Side-chain changes in a minibinder against a MarR-type protein

The target is an HTH marR-type domain-containing protein from Actinomycetes.

Target sequence: MEAGTDVDVCTKWSETLRVYHNTSCELENELQAKHDLGLSEFEVLLILGRACGEQAGYKARMKDIEAEMYLSQSALSRTVTRLEKAGLVTRAACDFDRRANFLMLTPSGLERFEAAKPTHRAVLVKHLTDPAASARAETCA

Starting binder sequence: SDFYRRWFRLQIRNAFFYYRERGYSLKNLFLKLLKIAKQQGYPNLKEIIEEFLSFLKERGVEGVSEEDLRKLVKEHPDKFEMYLNQ

Co-folded model of the target and the binder:
């Protein structure tokens, strides 16, 4: 009964990488073509757009965003710089703690995020809910 | 579309919990939010006040009126010149 569920972990890992790479590639292409956004740029906008109202000032710092995205500090810095130059985010200093800088969406950033959300979701649904992607992973005996 | 209004709702929600924990009055909270709105070029003071008061009403928070907020803006003319004649 369960003999077919002893999938070789190397095969499972390879399929995970394939799904990740194929999904990420299509996300990058679709977001760039339709919204002039990179995938990491969209992910920063997503964190800022969804996290508001809970621990907002504290979660918007570069350190907090870095922890959510699992990017290197330099990769995140480059992403934030591109977003800032595009006018989609801005840095804001806390009035009572000048060292507590946080990153905020601008009105244009919110607009771009809201426009890009359906594109991002559609690609994720396509790749992550397609049983054929899991079946193509081929279970090893 | 009304992305300024939607964006500003996000800023109110973010600031309300953060500054309320730190003892800010409703008037000081409004001034912080108005500064953010000005920095982003949000021109419509009526909409700004409406969104702020609507948020407070949704949470059962009282203590400030539209008249209070308009008076507060006039008390800081050098900071909020773009809003003074609305």

Every structure and outcome here is computed, not measured at the bench.

1. The starting design is our first template, the design each change must beat. It cannot be placed reliably on the target, so its Phe3, in helix 1, has no contacts to describe. Does F3V do anything to predicted binding at all? Yes, it strengthens it greatly. Val3 rests against the target's Glu111, and the smaller side chain may let the helix settle where a bulky ring could not. This variant becomes the template.

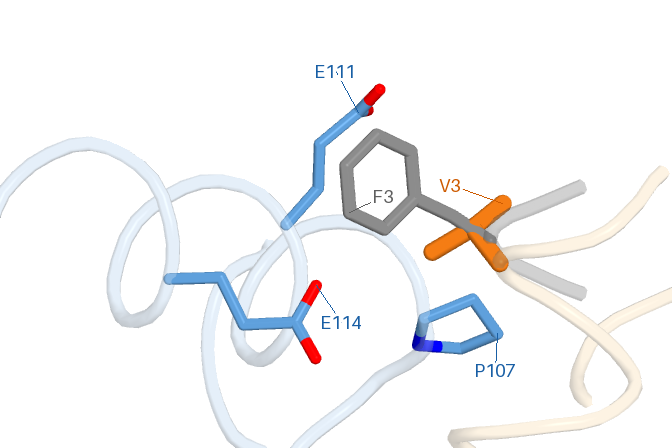
Close-up of F3V, with the old side chain gray, the new one orange, and target residues Pro107, Glu111 and Glu114 blue. Throughout, dashed lines are the polar contacts of just the one model drawn; the description keeps to bonds found in a majority of the models.

2. The binder's Tyr19, further along helix 1, lies against the target's Phe96. If we introduce Y19F, is binding predicted to drop? No, it stays about level. Phe19 meets the same ring, which suggests that the hydroxyl adds little in this setting. The template stays.

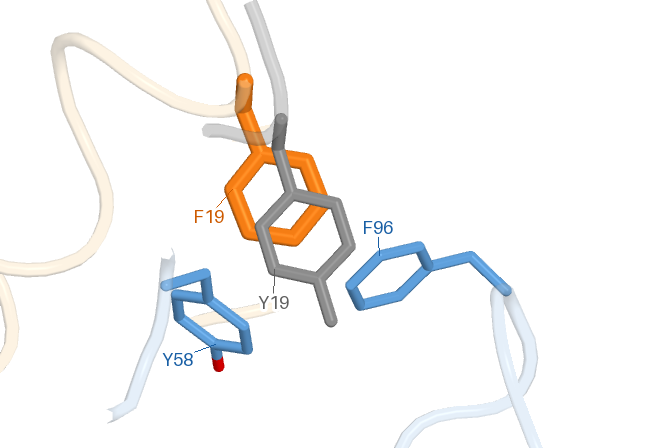
Y19F, shown with target residues Tyr58 and Phe96.

3. Trp7, in binder helix 1, hydrogen-bonds to the backbone of the target's Leu105 and sits against its Thr106, Pro107 and Leu110. Does W7I help or hurt predicted binding? It hurts badly. The binder no longer finds a dependable placement, so the broad indole of tryptophan probably serves as an anchor. We keep Trp7.

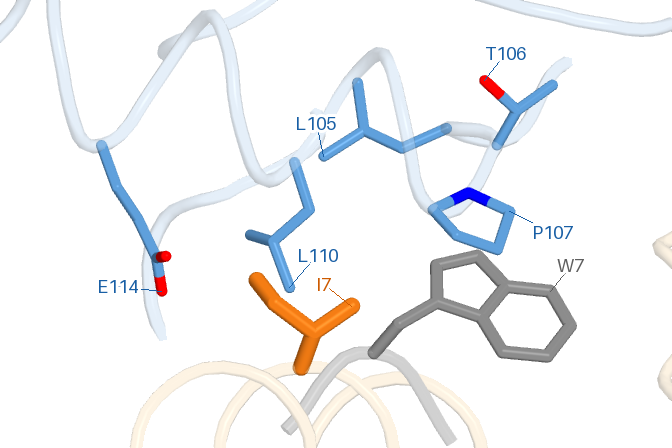
W7I laid onto the template's pose, with target residues Leu105, Thr106, Pro107 and Leu110.

4. One turn along, the binder's Gln11 only grazes the target's Met104 and Leu105. Does the Q11Y variant gain or lose predicted affinity? It loses a great deal. Tyr11 presses on Met104, but the binder shifts, and its Asn14, Phe17 and Ile36 lose the target's Tyr58, Glu54 and Met104, respectively. The ring seems too large to fit without disturbing its neighbours, and Gln11 stays.

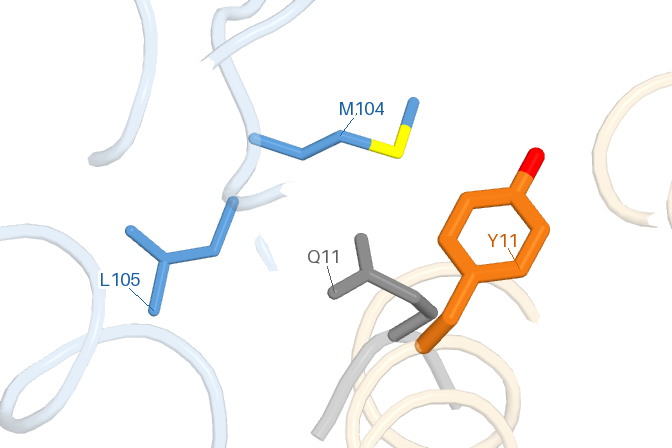
Q11Y, shown with target residues Met104 and Leu105.

5. In binder helix 2, Lys32 lies along the target's Asp95 and forms a salt bridge with it. Is the K32F variant predicted to bind less well than the template? No, it is predicted to bind better. Phe32 settles on the target's Ala92. The binder's Asn28 also reaches target Phe96 and its Lys35 hydrogen-bonds to the backbone of target Ala93, although its Arg22 approaches the like-charged target Arg61. Covering nonpolar surface is apparently worth more here than the old salt bridge. K32F joins the template.

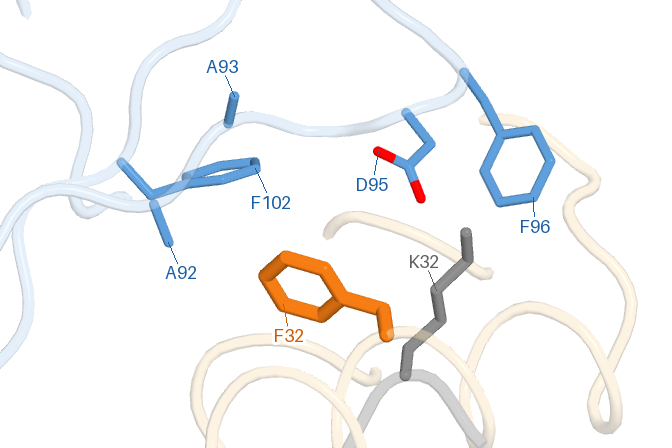
K32F, shown with target residues Ala92, Ala93, Asp95 and Phe96.

6. Arg13, in binder helix 1, brushes the target's Ala51, Cys52 and Tyr58. Does reversing its charge with R13E do anything to predicted binding? Not really. Glu13 skims only Ala51, while the binder's Gln39 gains a hydrogen bond to the backbone of target Arg91. Charge probably matters little at so peripheral a position, and the template is unchanged.

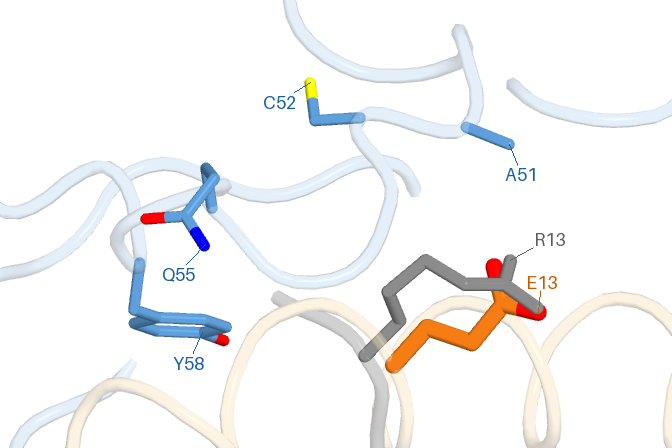
R13E, shown with target residues Ala51, Cys52 and Tyr58.

7. Asn28, in binder helix 2, leans on the target's Phe96. Suppose we make N28Q: is binding expected to fall? No, it holds about steady. Gln28 keeps the contact, so there seems to be room for a longer amide but no reward for it. Asn28 remains.

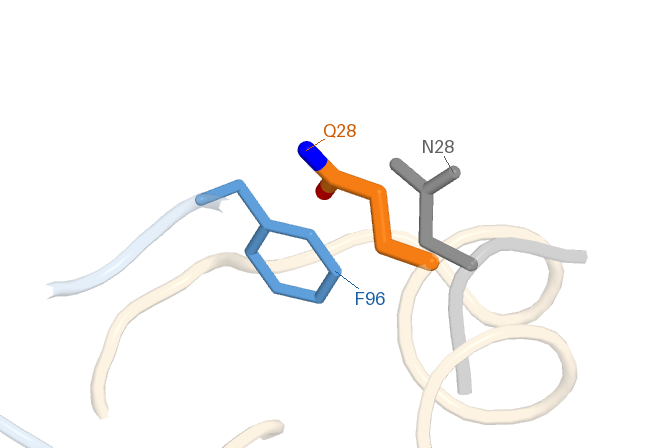
N28Q, shown with target residue Phe96.

8. The binder's Trp7 still hydrogen-bonds to the backbone of target Leu105 and covers Thr106 and Pro107 beside it. Does W7Y help or hurt? It hurts predicted binding severely. Yet Tyr7 keeps the hydrogen bond and lies against the target's Leu105, Thr106, Pro107 and Leu110, so the contacts do not explain the loss. With round 3, this suggests a need for the indole's particular size and shape. Trp7 stays.

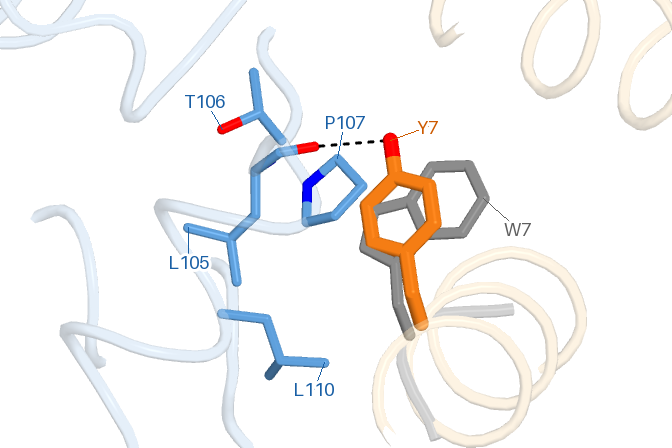
W7Y, shown with target residues Leu105, Thr106, Pro107 and Leu110.

9. The binder's Arg13 has only glancing contact with the target's Ala51, Cys52 and Tyr58. Does the R13Y variant gain or lose affinity? Neither, by the prediction. Tyr13 rests on Gly53 in a target loop. Since positive, negative and aromatic side chains fare alike, this position seems to contribute little, and we keep the template.

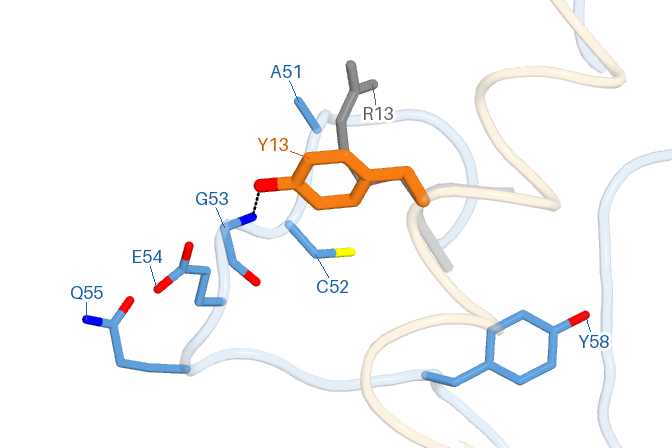
R13Y, shown with target residues Ala51, Cys52, Gly53 and Tyr58.

10. Ile36, in binder helix 2, nestles against the target's Ala92 and Met104. Is the I36K variant expected to bind less well than the template? Yes, less well. Lys36 retains only Met104. The binder's Tyr18 loses its hydrogen bond to target Asp97, and its Arg22 leaves target Arg61 and meets target Phe96, which binder Asn28 no longer reaches. A charge probably suits this nonpolar patch poorly, so Ile36 stays.

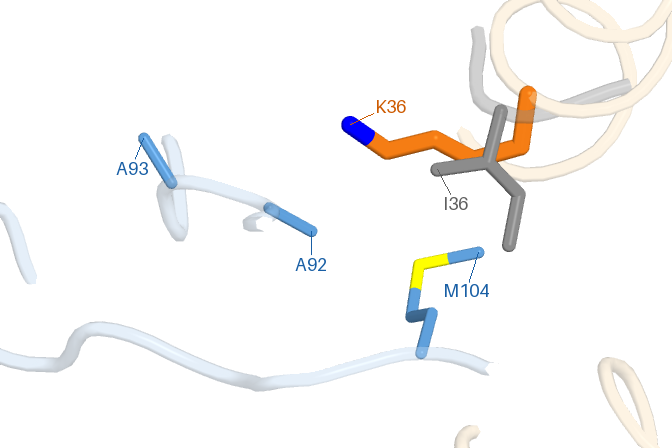
I36K, shown with target residues Ala92, Ala93 and Met104.

11. The binder's Asn28 sits against the target's Phe96. Does adding a negative charge through N28D affect predicted binding at all? Not appreciably. Asp28 is nearly the same shape and touches the same ring, perhaps with its charge left facing water. The template stands.

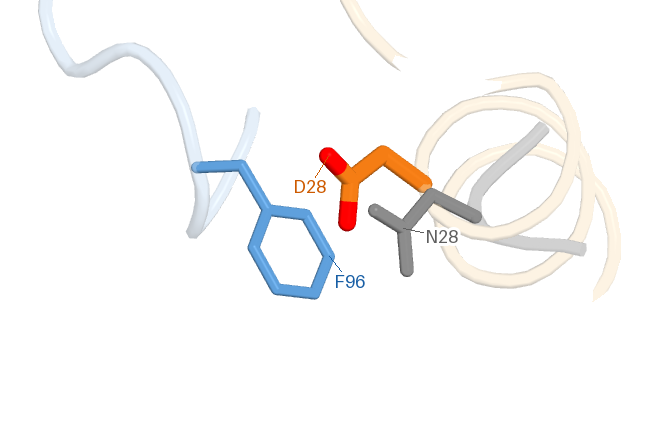
N28D, shown with target residue Phe96.

12. The binder's Tyr19 now contacts the target's Cys94 and Phe102, while its Leu29, in helix 2, has no lasting contact with the target. If we introduce Y19F+L29I, is binding predicted to drop? No, it is predicted to rise. Phe19 fits among the target's Cys94, Phe96, Ala100 and Phe102, and Ile29 just reaches Phe96. The binder's Gln11 gains a hydrogen bond to target Tyr58, and its Phe32 gains Tyr58 and Phe96. Binder Tyr18 loses its bond to target Asp97, while binder Arg22 moves clear of target Arg61. A snugger aromatic cluster may explain the gain, but neither change can take the credit, since Y19F alone is neutral on an earlier template and L29I is untested alone. Both enter the template.

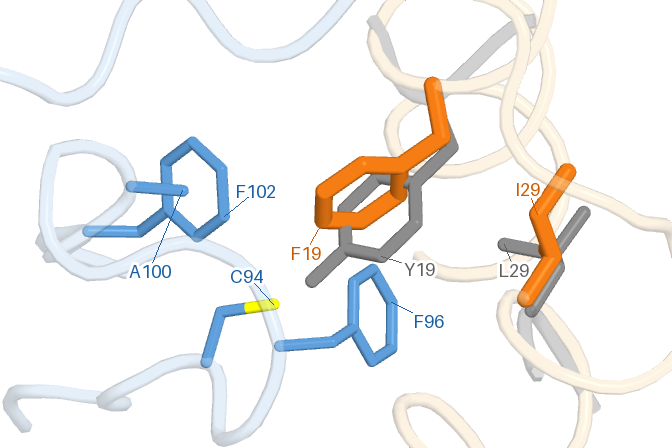
Y19F+L29I, shown with target residues Cys94, Phe96, Ala100 and Phe102.

13. Phe17, in binder helix 1, lies on Ala56 in a target loop. Does F17A help or hurt predicted binding? It does neither. Ala17 faintly touches the target's Cys52 and Gly57, and binder Phe32 slips off target Tyr58. The ring at position 17 appears dispensable, but without a gain the template stays.

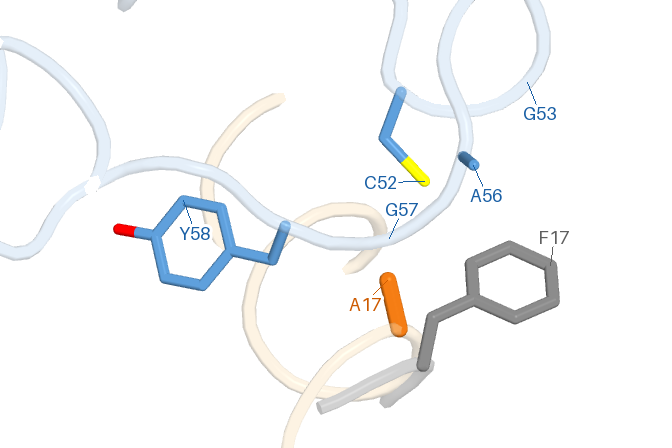
F17A, shown with target residues Cys52, Ala56, Gly57 and Tyr58.

14. In binder helix 1, Asn14 meets the target's Tyr58, and Tyr18 meets the target's Gly57, Ala100 and Phe102. Does N14T+Y18F gain or lose predicted affinity? It loses affinity. Thr14 still touches Tyr58, and Phe18 trades Gly57 for Tyr58. However, binder Gln11 and Gln39 lose their hydrogen bonds to target Tyr58 and Thr90, binder Phe32 leaves Tyr58, and binder Arg22 again nears target Arg61. Disturbance around Tyr58 is a plausible cause, though we cannot assign it to either change. Neither is kept.

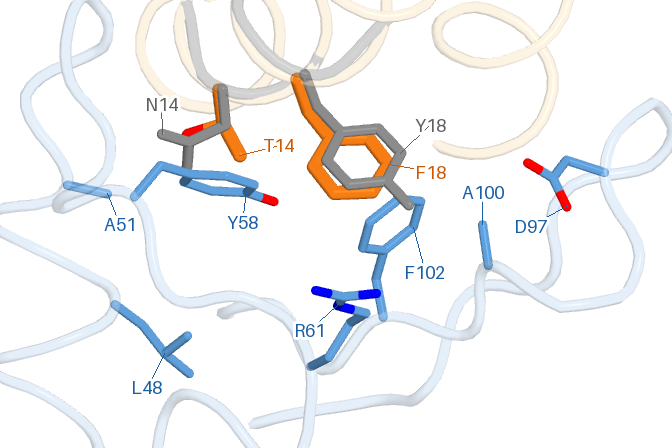
N14T+Y18F, shown with target residues Tyr58, Ala100 and Phe102.

15. In binder helix 2, Lys35 hydrogen-bonds to the backbone of target Ala93 and lies along target Asp95 in a salt bridge, while Ile36 touches target Met104. Is K35F+I36F predicted to bind less well than the template? Yes, far less well. Phe35 finds no stable partner, and Phe36 meets the target's Thr90 and Met104. Among other rearrangements, binder Gln11 and Tyr24 lose their hydrogen bonds to target Tyr58 and Asp97, and binder Phe19 leaves target Ala100. The lysine's lost bonds, crowding at position 36, or both could be responsible. The template stands.

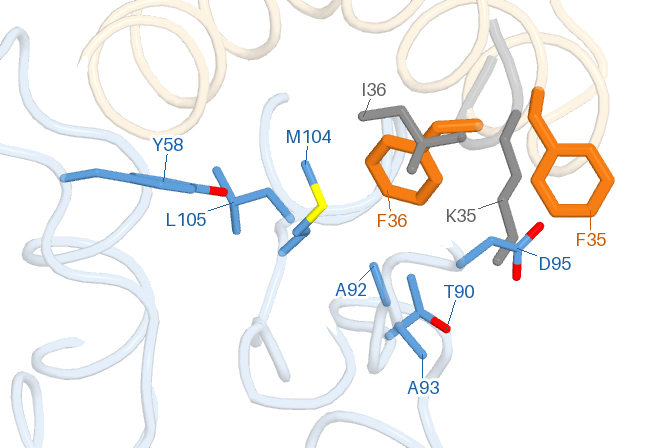
K35F+I36F, shown with target residues Thr90, Ala93, Asp95 and Met104.

16. We return to the binder's Asn28, resting on the target's Phe96. Does the nonpolar swap N28M do anything to predicted binding? Not really. Met28 holds the same contact, and binder Tyr18 picks up target Tyr58. Amide, acid and thioether all fare alike, suggesting an undemanding position. Asn28 stays.

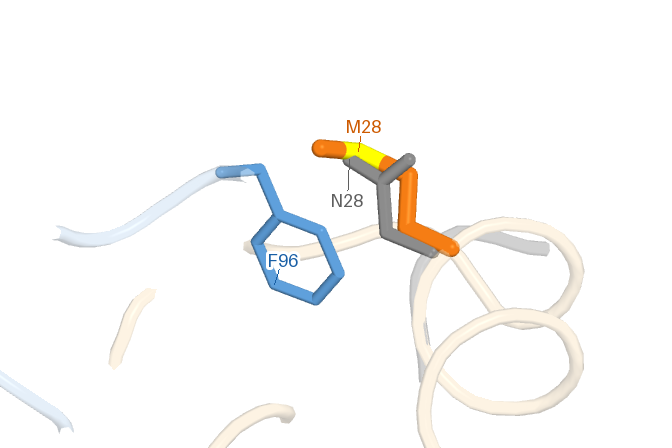
N28M, shown with target residue Phe96.

17. The binder's Ile36 sits on the target's Met104. Assume we trim it with I36V: is binding predicted to weaken? No, it stays about level. Val36 still reaches Met104 and, unlike lysine, remains branched and nonpolar, which may be all this spot needs. The template keeps Ile36.

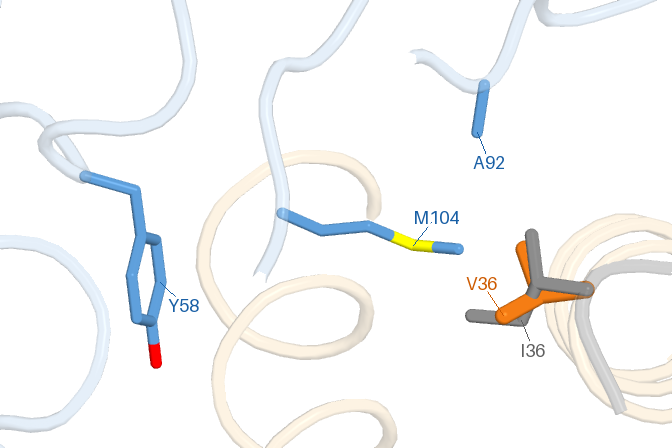
I36V, shown with target residues Tyr58, Ala92 and Met104.

18. The binder's Phe17 covers the target's Ala56. Does removing its side chain with F17G help or hurt? Neither, as predicted binding is about the same. Gly17 makes no consistent contact with the target. Although glycine tends to destabilise helices, it fares like alanine here, which suggests that the interface rests on other residues. The template is unchanged.

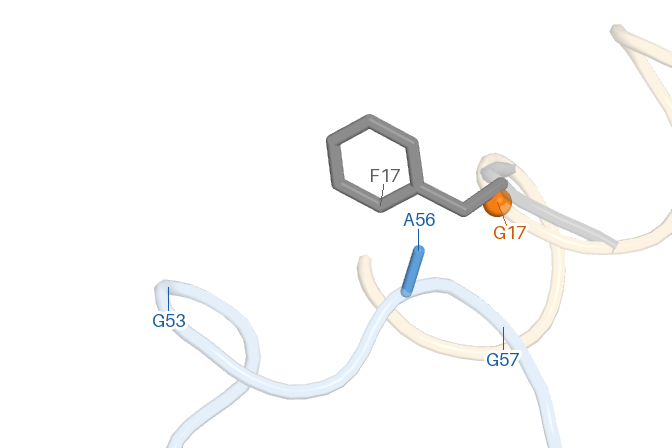
F17G, shown with target residues Gly53, Ala56 and Gly57.

The best design overall is the template from round 12, carrying F3V+Y19F+L29I+K32F. It has a confidently modelled interface and is predicted to bind far better than the start.

Final binder sequence: SDVYRRWFRLQIRNAFFYFRERGYSLKNIFLFLLKIAKQQGYPNLKEIIEEFLSFLKERGVEGVSEEDLRKLVKEHPDKFEMYLNQ

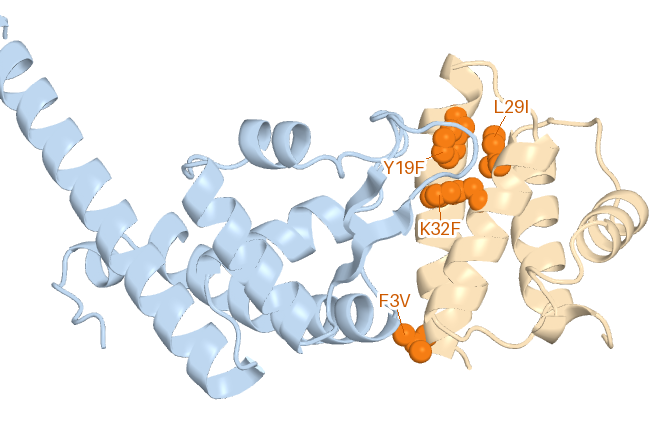
The whole final complex, with the target pale blue, the binder pale orange, and side chains that differ from the start as orange spheres.

So what does this target want from a binder? Early in helix 1, the predictions favor a compact valine at position 3, against the target's Pro107 and Glu111, and tryptophan at 7, bonded to the backbone of target Leu105. They also favor an aromatic cluster, with binder Tyr18, Phe19 and Phe32 covering the surface around the target's Tyr58, Phe96 and Phe102, although the support for Phe19 comes only together with Ile29. Position 36 suits a modest branched hydrophobe, isoleucine or valine, against target Met104.

Polar contacts accompany this core in the best model: binder Gln11 with target Tyr58, binder Tyr24 with target Asp97, binder Lys35 with target Ala93 and Asp95, and binder Gln39 with target Thr90 and Arg91. Their individual worth is not established. Binder positions 13, 17 and 28 tolerate every replacement tried.

The predictions argue against phenylalanine at binder position 3, isoleucine or tyrosine at 7, tyrosine at 11 and lysine at 36, and against the pairs N14T+Y18F and K35F+I36F. They favor added bulk only where it fits without displacing the contacts around it.